# Substitutions at a nanobody's interface with a DUF982 protein

The target is a DUF982 domain-containing protein from the Brucella/Ochrobactrum group.

Target sequence: MPFFNEASRIYIPAEVDFLRSCFTNAAVLLEESDHNYSGSELASCILMLYEHGLRERSRLTELAARLAHQRYTIRHDLRAMQTNSDIPEGTNNPVVG

Starting nanobody, numbered sequentially along the chain: QVQLVESGGGLVQTGGSLRLSCAASGRNLSRYVFGWFRQAPGKEREFVSSIIWSIDQPFYANSVKGRFTISRDNAKNTVYLQMNSLKAEDTAVYYCAAQTIDSDISDPAEDYDYWGQGTQVTVSS

Folding the sequences together gives this model.
Amino acid sequence: MPFFNEASRIYIPAEVDFLRSCFTNAAVLLEESDHNYSGSELASCILMLYEHGLRERSRLTELAARLAHQRYTIRHDLRAMQTNSDIPEGTNNPVVG
Amino acid sequence: QVQLVESGGGLVQTGGSLRLSCAASGRNLSRYVFGWFRQAPGKEREFVSSIIWSIDQPFYANSVKGRFTISRDNAKNTVYLQMNSLKAEDTAVYYCAAQTIDSDISDPAEDYDYWGQGTQVTVSS
């Protein structure tokens, strides 16, 4: 998991393992539901929720997945409005927004 | 893009309770994080609580955990701050604020783009 390599400088190994498992589980949820996301945004969502105190694996995983998909959708809508320079990220699913 | 109006401030005794309201007007509240901040005279504006509207996820500063509850009412486009077990150090002007979720979400006041005018809360001993 390249997204948490720097976390070992801040968090203990058990915390890094927890964050990586949340990422893996959230990615599975998103891909199984055909929801677009950015891996870096998903990682940021997980870290933000964790830093605000969420410690229950299934809740953090579900909320991060929902938030990451929503941010992906908003970010691509904003880029389409401001410039047309970015192609929507091609995942296993079509870009909806 | 969103306008915010606070209400519900007032004078209350130590140990008492008060509920603040933040009426939000604008389109698509689901794209915002709403926060409560407070500022006592001569002090910096400090984070109190926030809520991610779309996922109904609250957050709290350590100083208010267990005493304050943030919530939202989707039908009324309103964010609430229920303040219980009030202390003298809770005396401040309380501000409702909002930031969008289209980038990183953070707690510092500098990252919030929309602000109400504030409501005074005074806790007397």

Every structure here is modelled, and every verdict on binding is a prediction from that model, not a measurement.

## The loops facing target His52, Arg59 and Ile74

The first mutant changes binder aspartate 107 to serine. This CDR3 aspartate lies against target His52 and hydrogen-bonds to it. The mutant's predicted affinity is lower than that of the starting design, which remains the incumbent. Serine keeps no stable contact, probably because it lacks the reach and charge of the carboxylate.

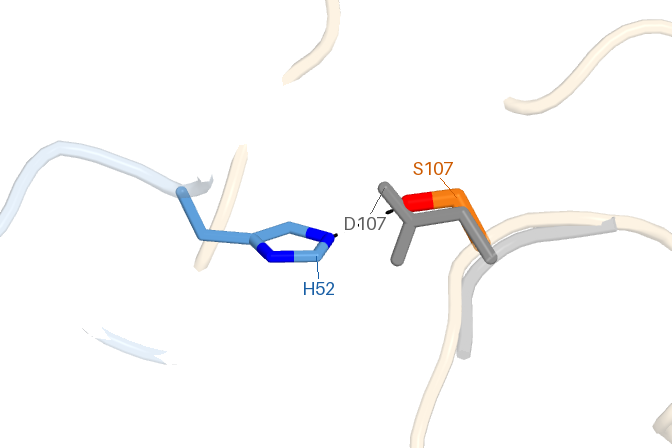
Aspartate 107 to serine by target His52, with the old binder laid onto the new pose (old side chain gray, new orange, target residues blue). The close-ups each come from a single predicted structure, whose polar contacts are dashed; the text follows the consensus of the predictions, so the two can differ.

Next comes isoleucine 101 to glutamine, also in CDR3. The isoleucine rests on target Gln70 and Ile74 and makes a backbone hydrogen bond with Arg71. With glutamine installed, the nanobody is expected to be an inferior binder. The pose shifts, the new residue holds only target Ile74, and binder Asp107 stops packing against the histidine. A flexible amide likely suits this greasy patch less well than a branched hydrocarbon.

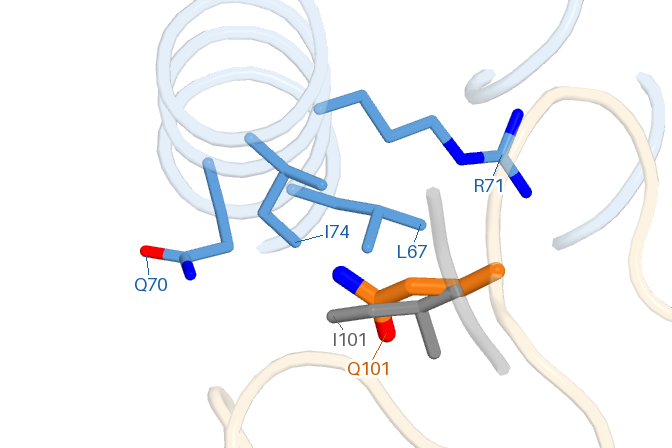
Isoleucine 101 to glutamine, with target Leu67, Gln70, Arg71 and Ile74.

Arginine 31 to leucine, in CDR1, is paired with aspartate 107 to threonine. The old residues touch target Ile74 and His52, respectively. This mutant shows far poorer predicted binding. No reliable pose emerges, and the effect cannot be divided between the substitutions.

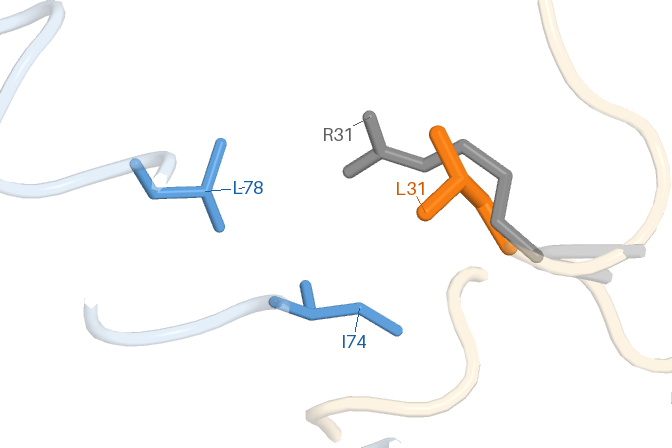
Arginine 31 to leucine, with target Ile74 and Leu78.

Glutamine 57 to isoleucine alters a CDR2 residue that lies across target Leu54 and Leu63 and hydrogen-bonds to Arg59. Computed affinity falls far below the incumbent's. The model cannot place the binder with confidence. Isoleucine offers the arginine no acceptor, and its branching near the backbone may also fit badly.

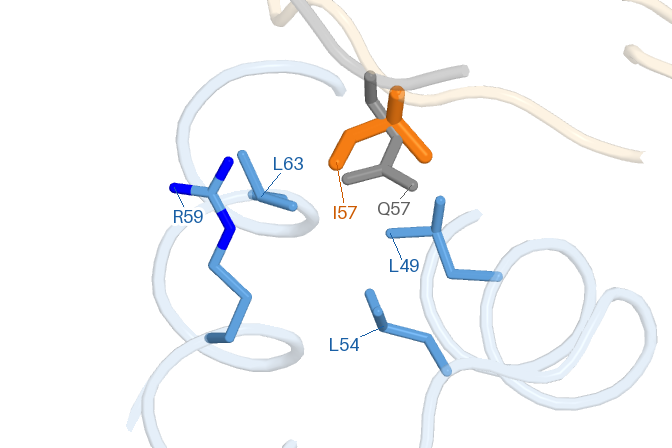
Glutamine 57 to isoleucine, with target Leu49, Leu54, Arg59 and Leu63.

Serine 54 to proline comes with isoleucine 101 to phenylalanine. The serine hydrogen-bonds to target Gln70, which the isoleucine also touches, along with Arg71 and Ile74. With both installed, the nanobody is predicted to be a much inferior binder. Its placement is uncertain. The lost hydroxyl, a constrained CDR2 or the bulky aromatic ring could each be responsible.

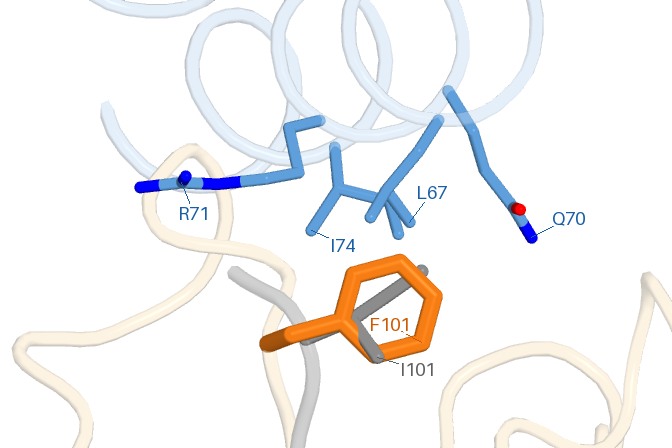
Isoleucine 101 to phenylalanine, laid onto the earlier pose, with target Leu67, Gln70, Arg71 and Ile74.

Isoleucine 105 to valine shortens the CDR3 side chain resting on target Met48. The mutant shows essentially unchanged binding in the model, and the incumbent stays. Valine still reaches the methionine, although binder Asp107 loses its packing against target His52. The extra carbon appears dispensable.

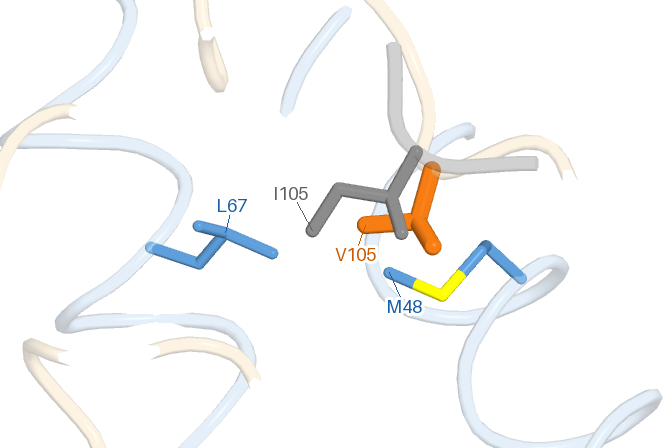
Isoleucine 105 to valine, with target Met48 and Leu67.

Aspartate 102 to threonine and serine 103 to arginine change neighbours in CDR3. The aspartate touches target Ile74 and has a backbone hydrogen bond with Arg75, while the serine has one with target Arg71. Predicted affinity is about the same as the incumbent's, and neither substitution is kept. Both bonds survive, presumably because they depend little on these side chains, and threonine adds packing against target Arg75.

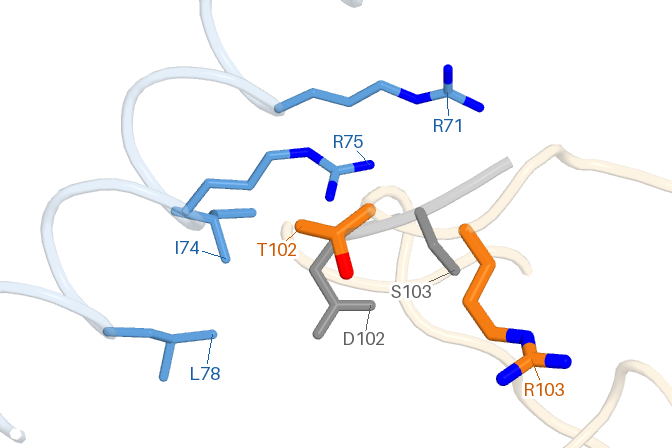
Aspartate 102 to threonine and serine 103 to arginine, with target Arg71, Ile74, Arg75 and Leu78.

Serine 30 to arginine is combined with aspartate 107 to serine. Binder Ser30 only grazes target Gln70, while the aspartate engages His52. With the pair installed, the nanobody is expected to prove far inferior. No dependable pose is found. Since the change at 107 costs less alone, the arginine probably adds harm, perhaps by bringing bulk and positive charge toward an arginine-rich helix.

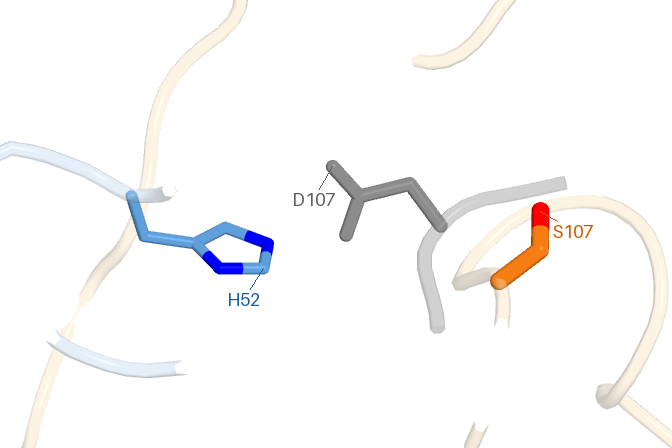
Aspartate 107 to serine, laid onto the earlier pose, with target His52.

Aspartate 56 to threonine removes a CDR2 charge that just brushes target Arg59. Modelled binding is about unchanged, so the incumbent stands. Threonine has no lasting contact, while binder Phe59 picks up target Met48. Evidently an acid that merely sits near an arginine need not contribute much.

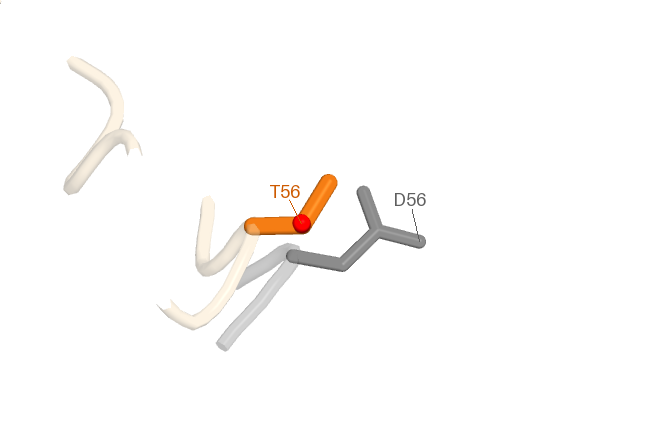
Aspartate 56 to threonine, with no target residue near enough to draw.

## CDR3 along the target helices, and the neighbouring loops

Aspartate 102 to leucine returns to the residue that touches target Ile74 and shares a backbone hydrogen bond with Arg75. Predicted affinity is higher, and this mutant becomes the incumbent. Leucine keeps both contacts and also packs against that arginine, although binder Asp104 loses its salt bridge with target Arg71. An arginine has a long hydrocarbon stem, and leucine plausibly covers it and the adjacent isoleucine better than aspartate or the smaller threonine does.

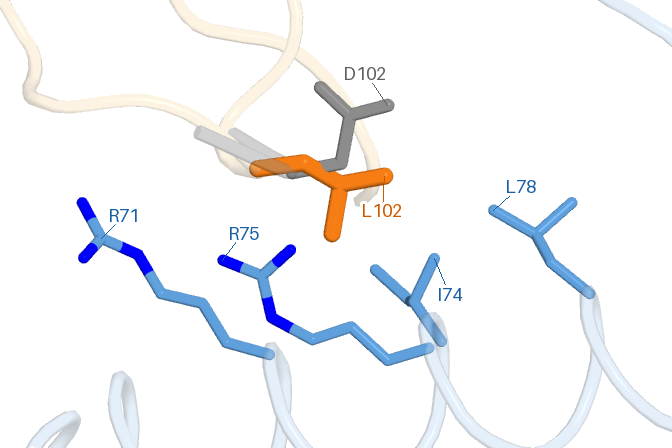
Aspartate 102 to leucine, the old binder laid onto the new pose, with target Arg71, Ile74, Arg75 and Leu78.

Proline 108 to arginine changes a CDR3 residue with no consistent target contact. With arginine installed, the nanobody is predicted to be a superior binder, and the substitution is carried forward alongside Leu102. The arginine makes no stable contact either, but its neighbours rearrange. Binder Leu102 gains target Arg71, binder Asp104 meets target Met48, and binder Ile105 forms a backbone hydrogen bond with target His52. Meanwhile binder Ile52 leaves target Leu67, and binder Asp107 loses its hydrogen bond to the histidine. Removing the proline ring may let the loop settle differently.

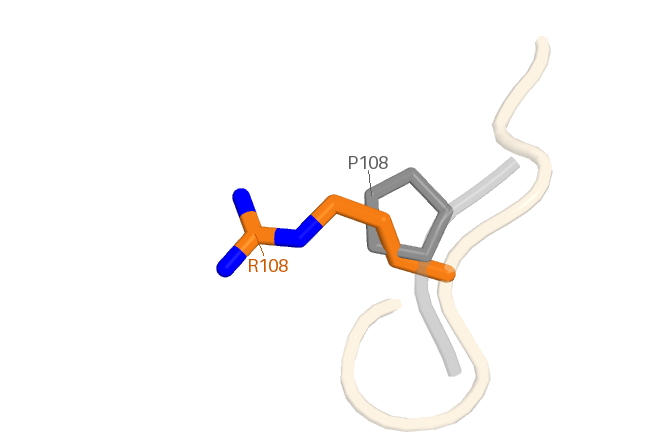
Proline 108 to arginine, with no target residue near enough to draw.

Glutamine 57 to methionine replaces the amide that bonds to target Arg59 beside Leu54 and Leu63. The mutant shows far poorer computed binding. In a shifted pose, methionine touches target Leu49 and Leu54, while binder Asp104 and Ile105 lose their contacts with target Met48 and His52, respectively. Together with the isoleucine result, this suggests that the glutamine's polar tip helps position the whole binder.

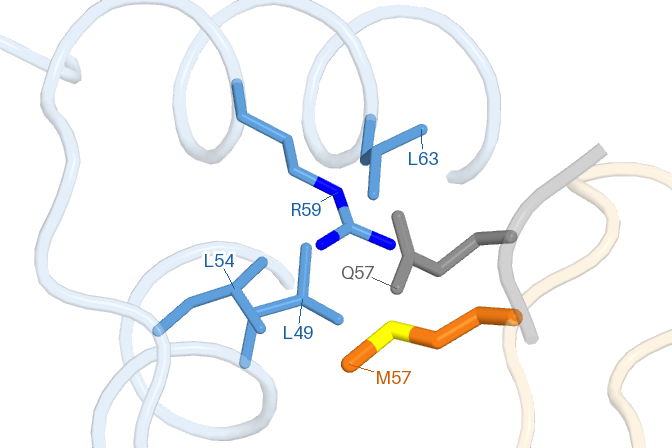
Glutamine 57 to methionine, with target Leu49, Leu54, Arg59 and Leu63.

Glutamine 57 to methionine now appears with leucine 102 to asparagine. The glutamine holds target Arg59 and the nearby leucines, and binder Leu102 covers target Arg71, Ile74 and Arg75. Against the incumbent, predicted affinity is much lower. There is no trustworthy pose, and because methionine alone is so costly, little can be concluded about asparagine.

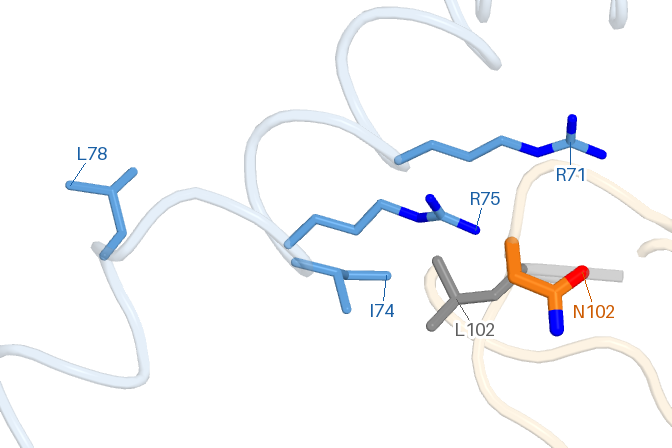
Leucine 102 to asparagine, with target Arg71, Ile74, Arg75 and Leu78.

Leucine 102 to proline is joined by isoleucine 105 to leucine. The former position spans target Arg71, Ile74 and Arg75; the latter lies against target Met48 and His52, with a backbone bond to the histidine. With both installed, the nanobody is expected to bind far less well. The pose moves, proline merely grazes target Arg71, both positions lose their backbone bonds, and binder Asp104 leaves the methionine. Binder Leu105 retains the packing, so proline is the likelier cause, though it is not tested alone.

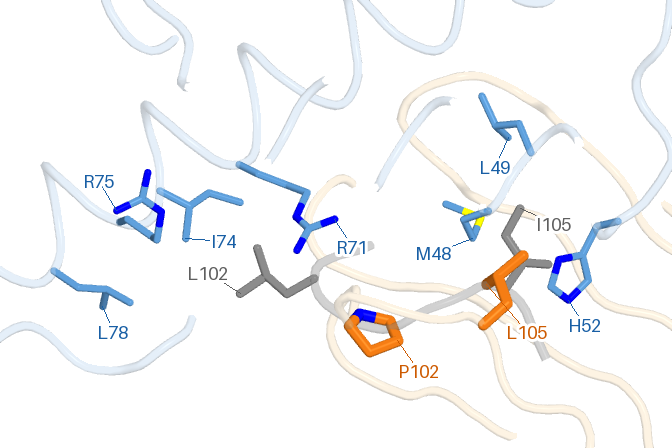
Isoleucine 105 to leucine and leucine 102 to proline, with target residues including Met48, His52, Arg71, Ile74 and Arg75.

Serine 30 to isoleucine accompanies leucine 102 to glycine. In the incumbent, the serine has a backbone hydrogen bond with target Gln70, and the leucine sits just along the same helix. This mutant shows much poorer predicted binding. Its pose is unresolved. Glycine removes the packing side chain and may loosen CDR3, but the isoleucine could also interfere.

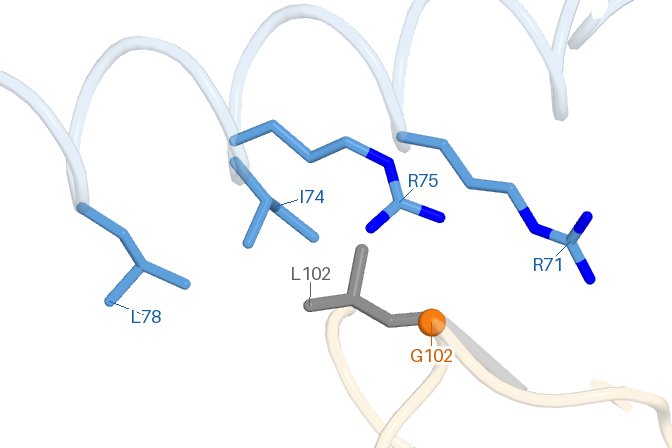
Leucine 102 to glycine, laid onto the earlier pose, with target Arg71, Ile74, Arg75 and Leu78.

Aspartate 104 to valine changes a residue that now leans on target Met48. Modelled affinity is lower than the incumbent's. Although valine is hydrophobic, it finds no steady partner. Binder Ile105 loses its backbone bond with target His52, while binder Ile52 regains target Leu67. Aspartate often favors tight turns, so it may support a loop shape that valine resists.

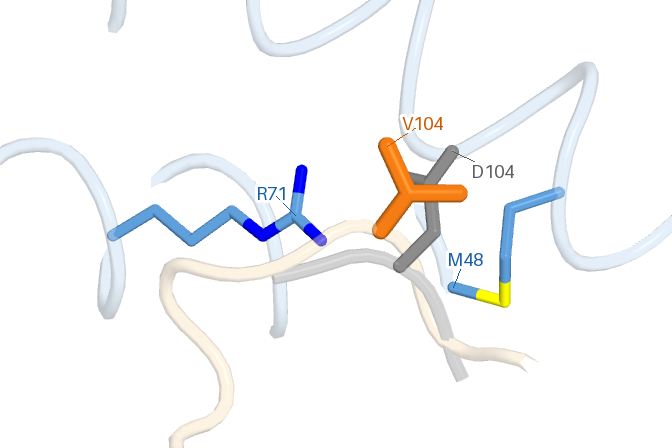
Aspartate 104 to valine, with target Met48 and Arg71.

## The flanks, near target Arg79 and His52

Asparagine 28 to threonine and arginine 31 to aspartate both lie in CDR1. The asparagine has no regular contact, while the arginine touches target Ile74 and forms a salt bridge with Asp77. With the pair installed, the nanobody is predicted to be a superior binder and becomes the incumbent. In a shifted pose, binder Asp31 keeps target Ile74, hydrogen-bonds to Gln70 and forms a salt bridge with Arg79. The threonine only skims that arginine, and binder Ile101 gains packing against target Arg71. An acid plausibly suits this mostly basic helix, but the two substitutions are never separated.

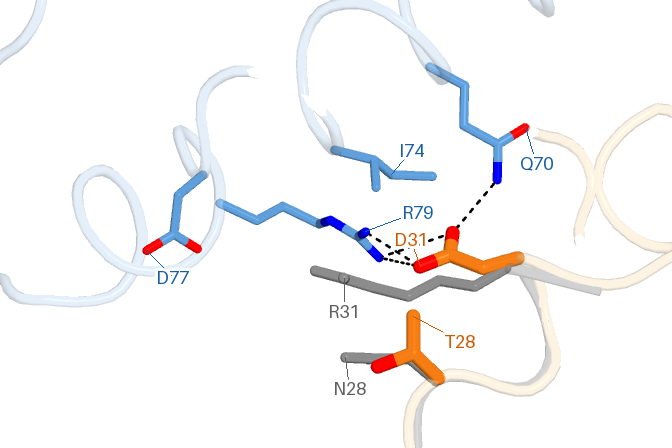
Arginine 31 to aspartate and asparagine 28 to threonine, with target Gln70, Ile74, Asp77 and Arg79.

Phenylalanine 59 to tryptophan is tried with leucine 102 to isoleucine. The CDR2 phenylalanine rests on target His52, and the leucine on target Arg71, Ile74 and Arg75. The mutant shows poorer computed binding. Tryptophan adds target Met48 and a hydrogen bond to the histidine, but isoleucine stops packing against either arginine. The pose shifts, restoring binder Ile52 to target Leu67 while breaking the links from binder Asp31, Gln57 and Asp104 to target Arg79, Arg59 and Met48, respectively. These losses seem to outweigh the gains.

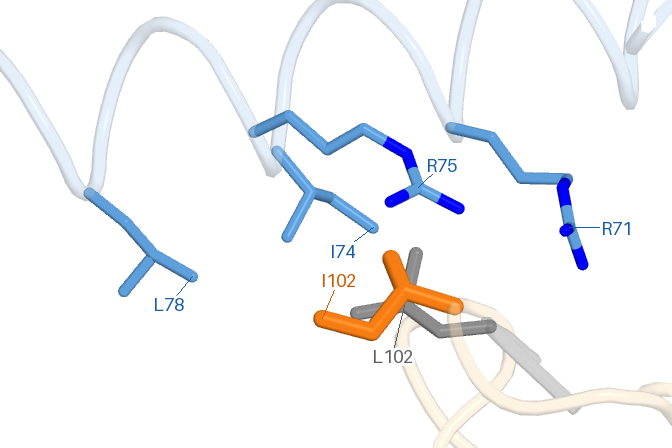
Leucine 102 to isoleucine, with target Arg71, Ile74, Arg75 and Leu78.

Serine 54 to glycine is paired with phenylalanine 59 to leucine. The serine hydrogen-bonds to target Gln70 and has a backbone bond with Arg66, while the phenylalanine meets target His52. Predicted affinity is far below the incumbent's. With no convincing pose, contacts cannot explain the result, though CDR2 gives up both a hydroxyl and an aromatic ring.

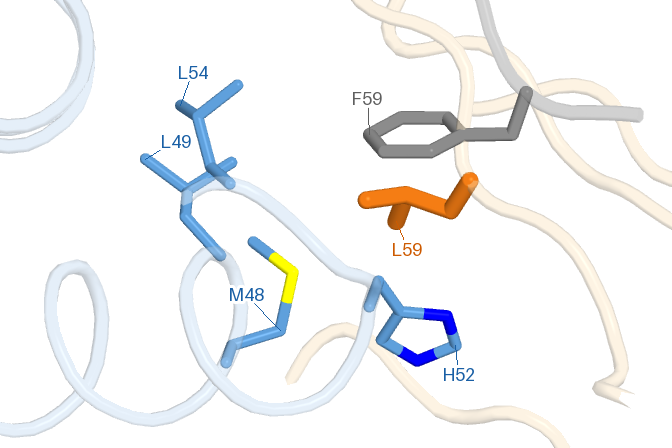
Phenylalanine 59 to leucine, with target Met48, Leu49, His52 and Leu54.

## The interface as a whole

The best design carries asparagine 28 to threonine, arginine 31 to aspartate, aspartate 102 to leucine and proline 108 to arginine. It is predicted to bind far better than the starting nanobody, through a confidently modelled interface.

Final sequence: QVQLVESGGGLVQTGGSLRLSCAASGRTLSDYVFGWFRQAPGKEREFVSSIIWSIDQPFYANSVKGRFTISRDNAKNTVYLQMNSLKAEDTAVYYCAAQTILSDISDRAEDYDYWGQGTQVTVSS

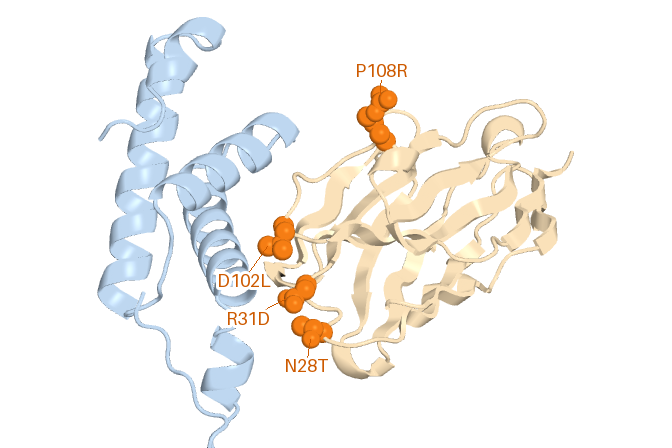
The final complex, target pale blue and binder pale orange, with side chains that differ from the start as orange spheres.

The predictions favor a binder that lays aliphatic side chains along the target helix from Leu67 to Arg75, using the arginine stems as packing surface. Binder Ile101 and Leu102 do this, supported by backbone hydrogen bonds at positions 101 to 103. Around target Met48 and His52, the models favor keeping binder Phe59, Asp104 and a branched hydrophobe at 105, where valine does about as well as isoleucine in the starting design. Aspartate is preferred to serine at 107 in that same background, and arginine later improves on proline at 108, apparently indirectly.

Polar contacts border this packing. The favored arrangement has binder Gln57 bonded to target Arg59, binder Ser54 to target Gln70, and binder Asp31, introduced together with Thr28, paired with target Arg79.

The predictions argue most directly against hydrophobic replacements at binder position 57, glutamine at 101 and valine at 104. Bulky residues at 30, and proline or glycine at 54 or 102, also look unfavorable, although that evidence comes only from double mutants.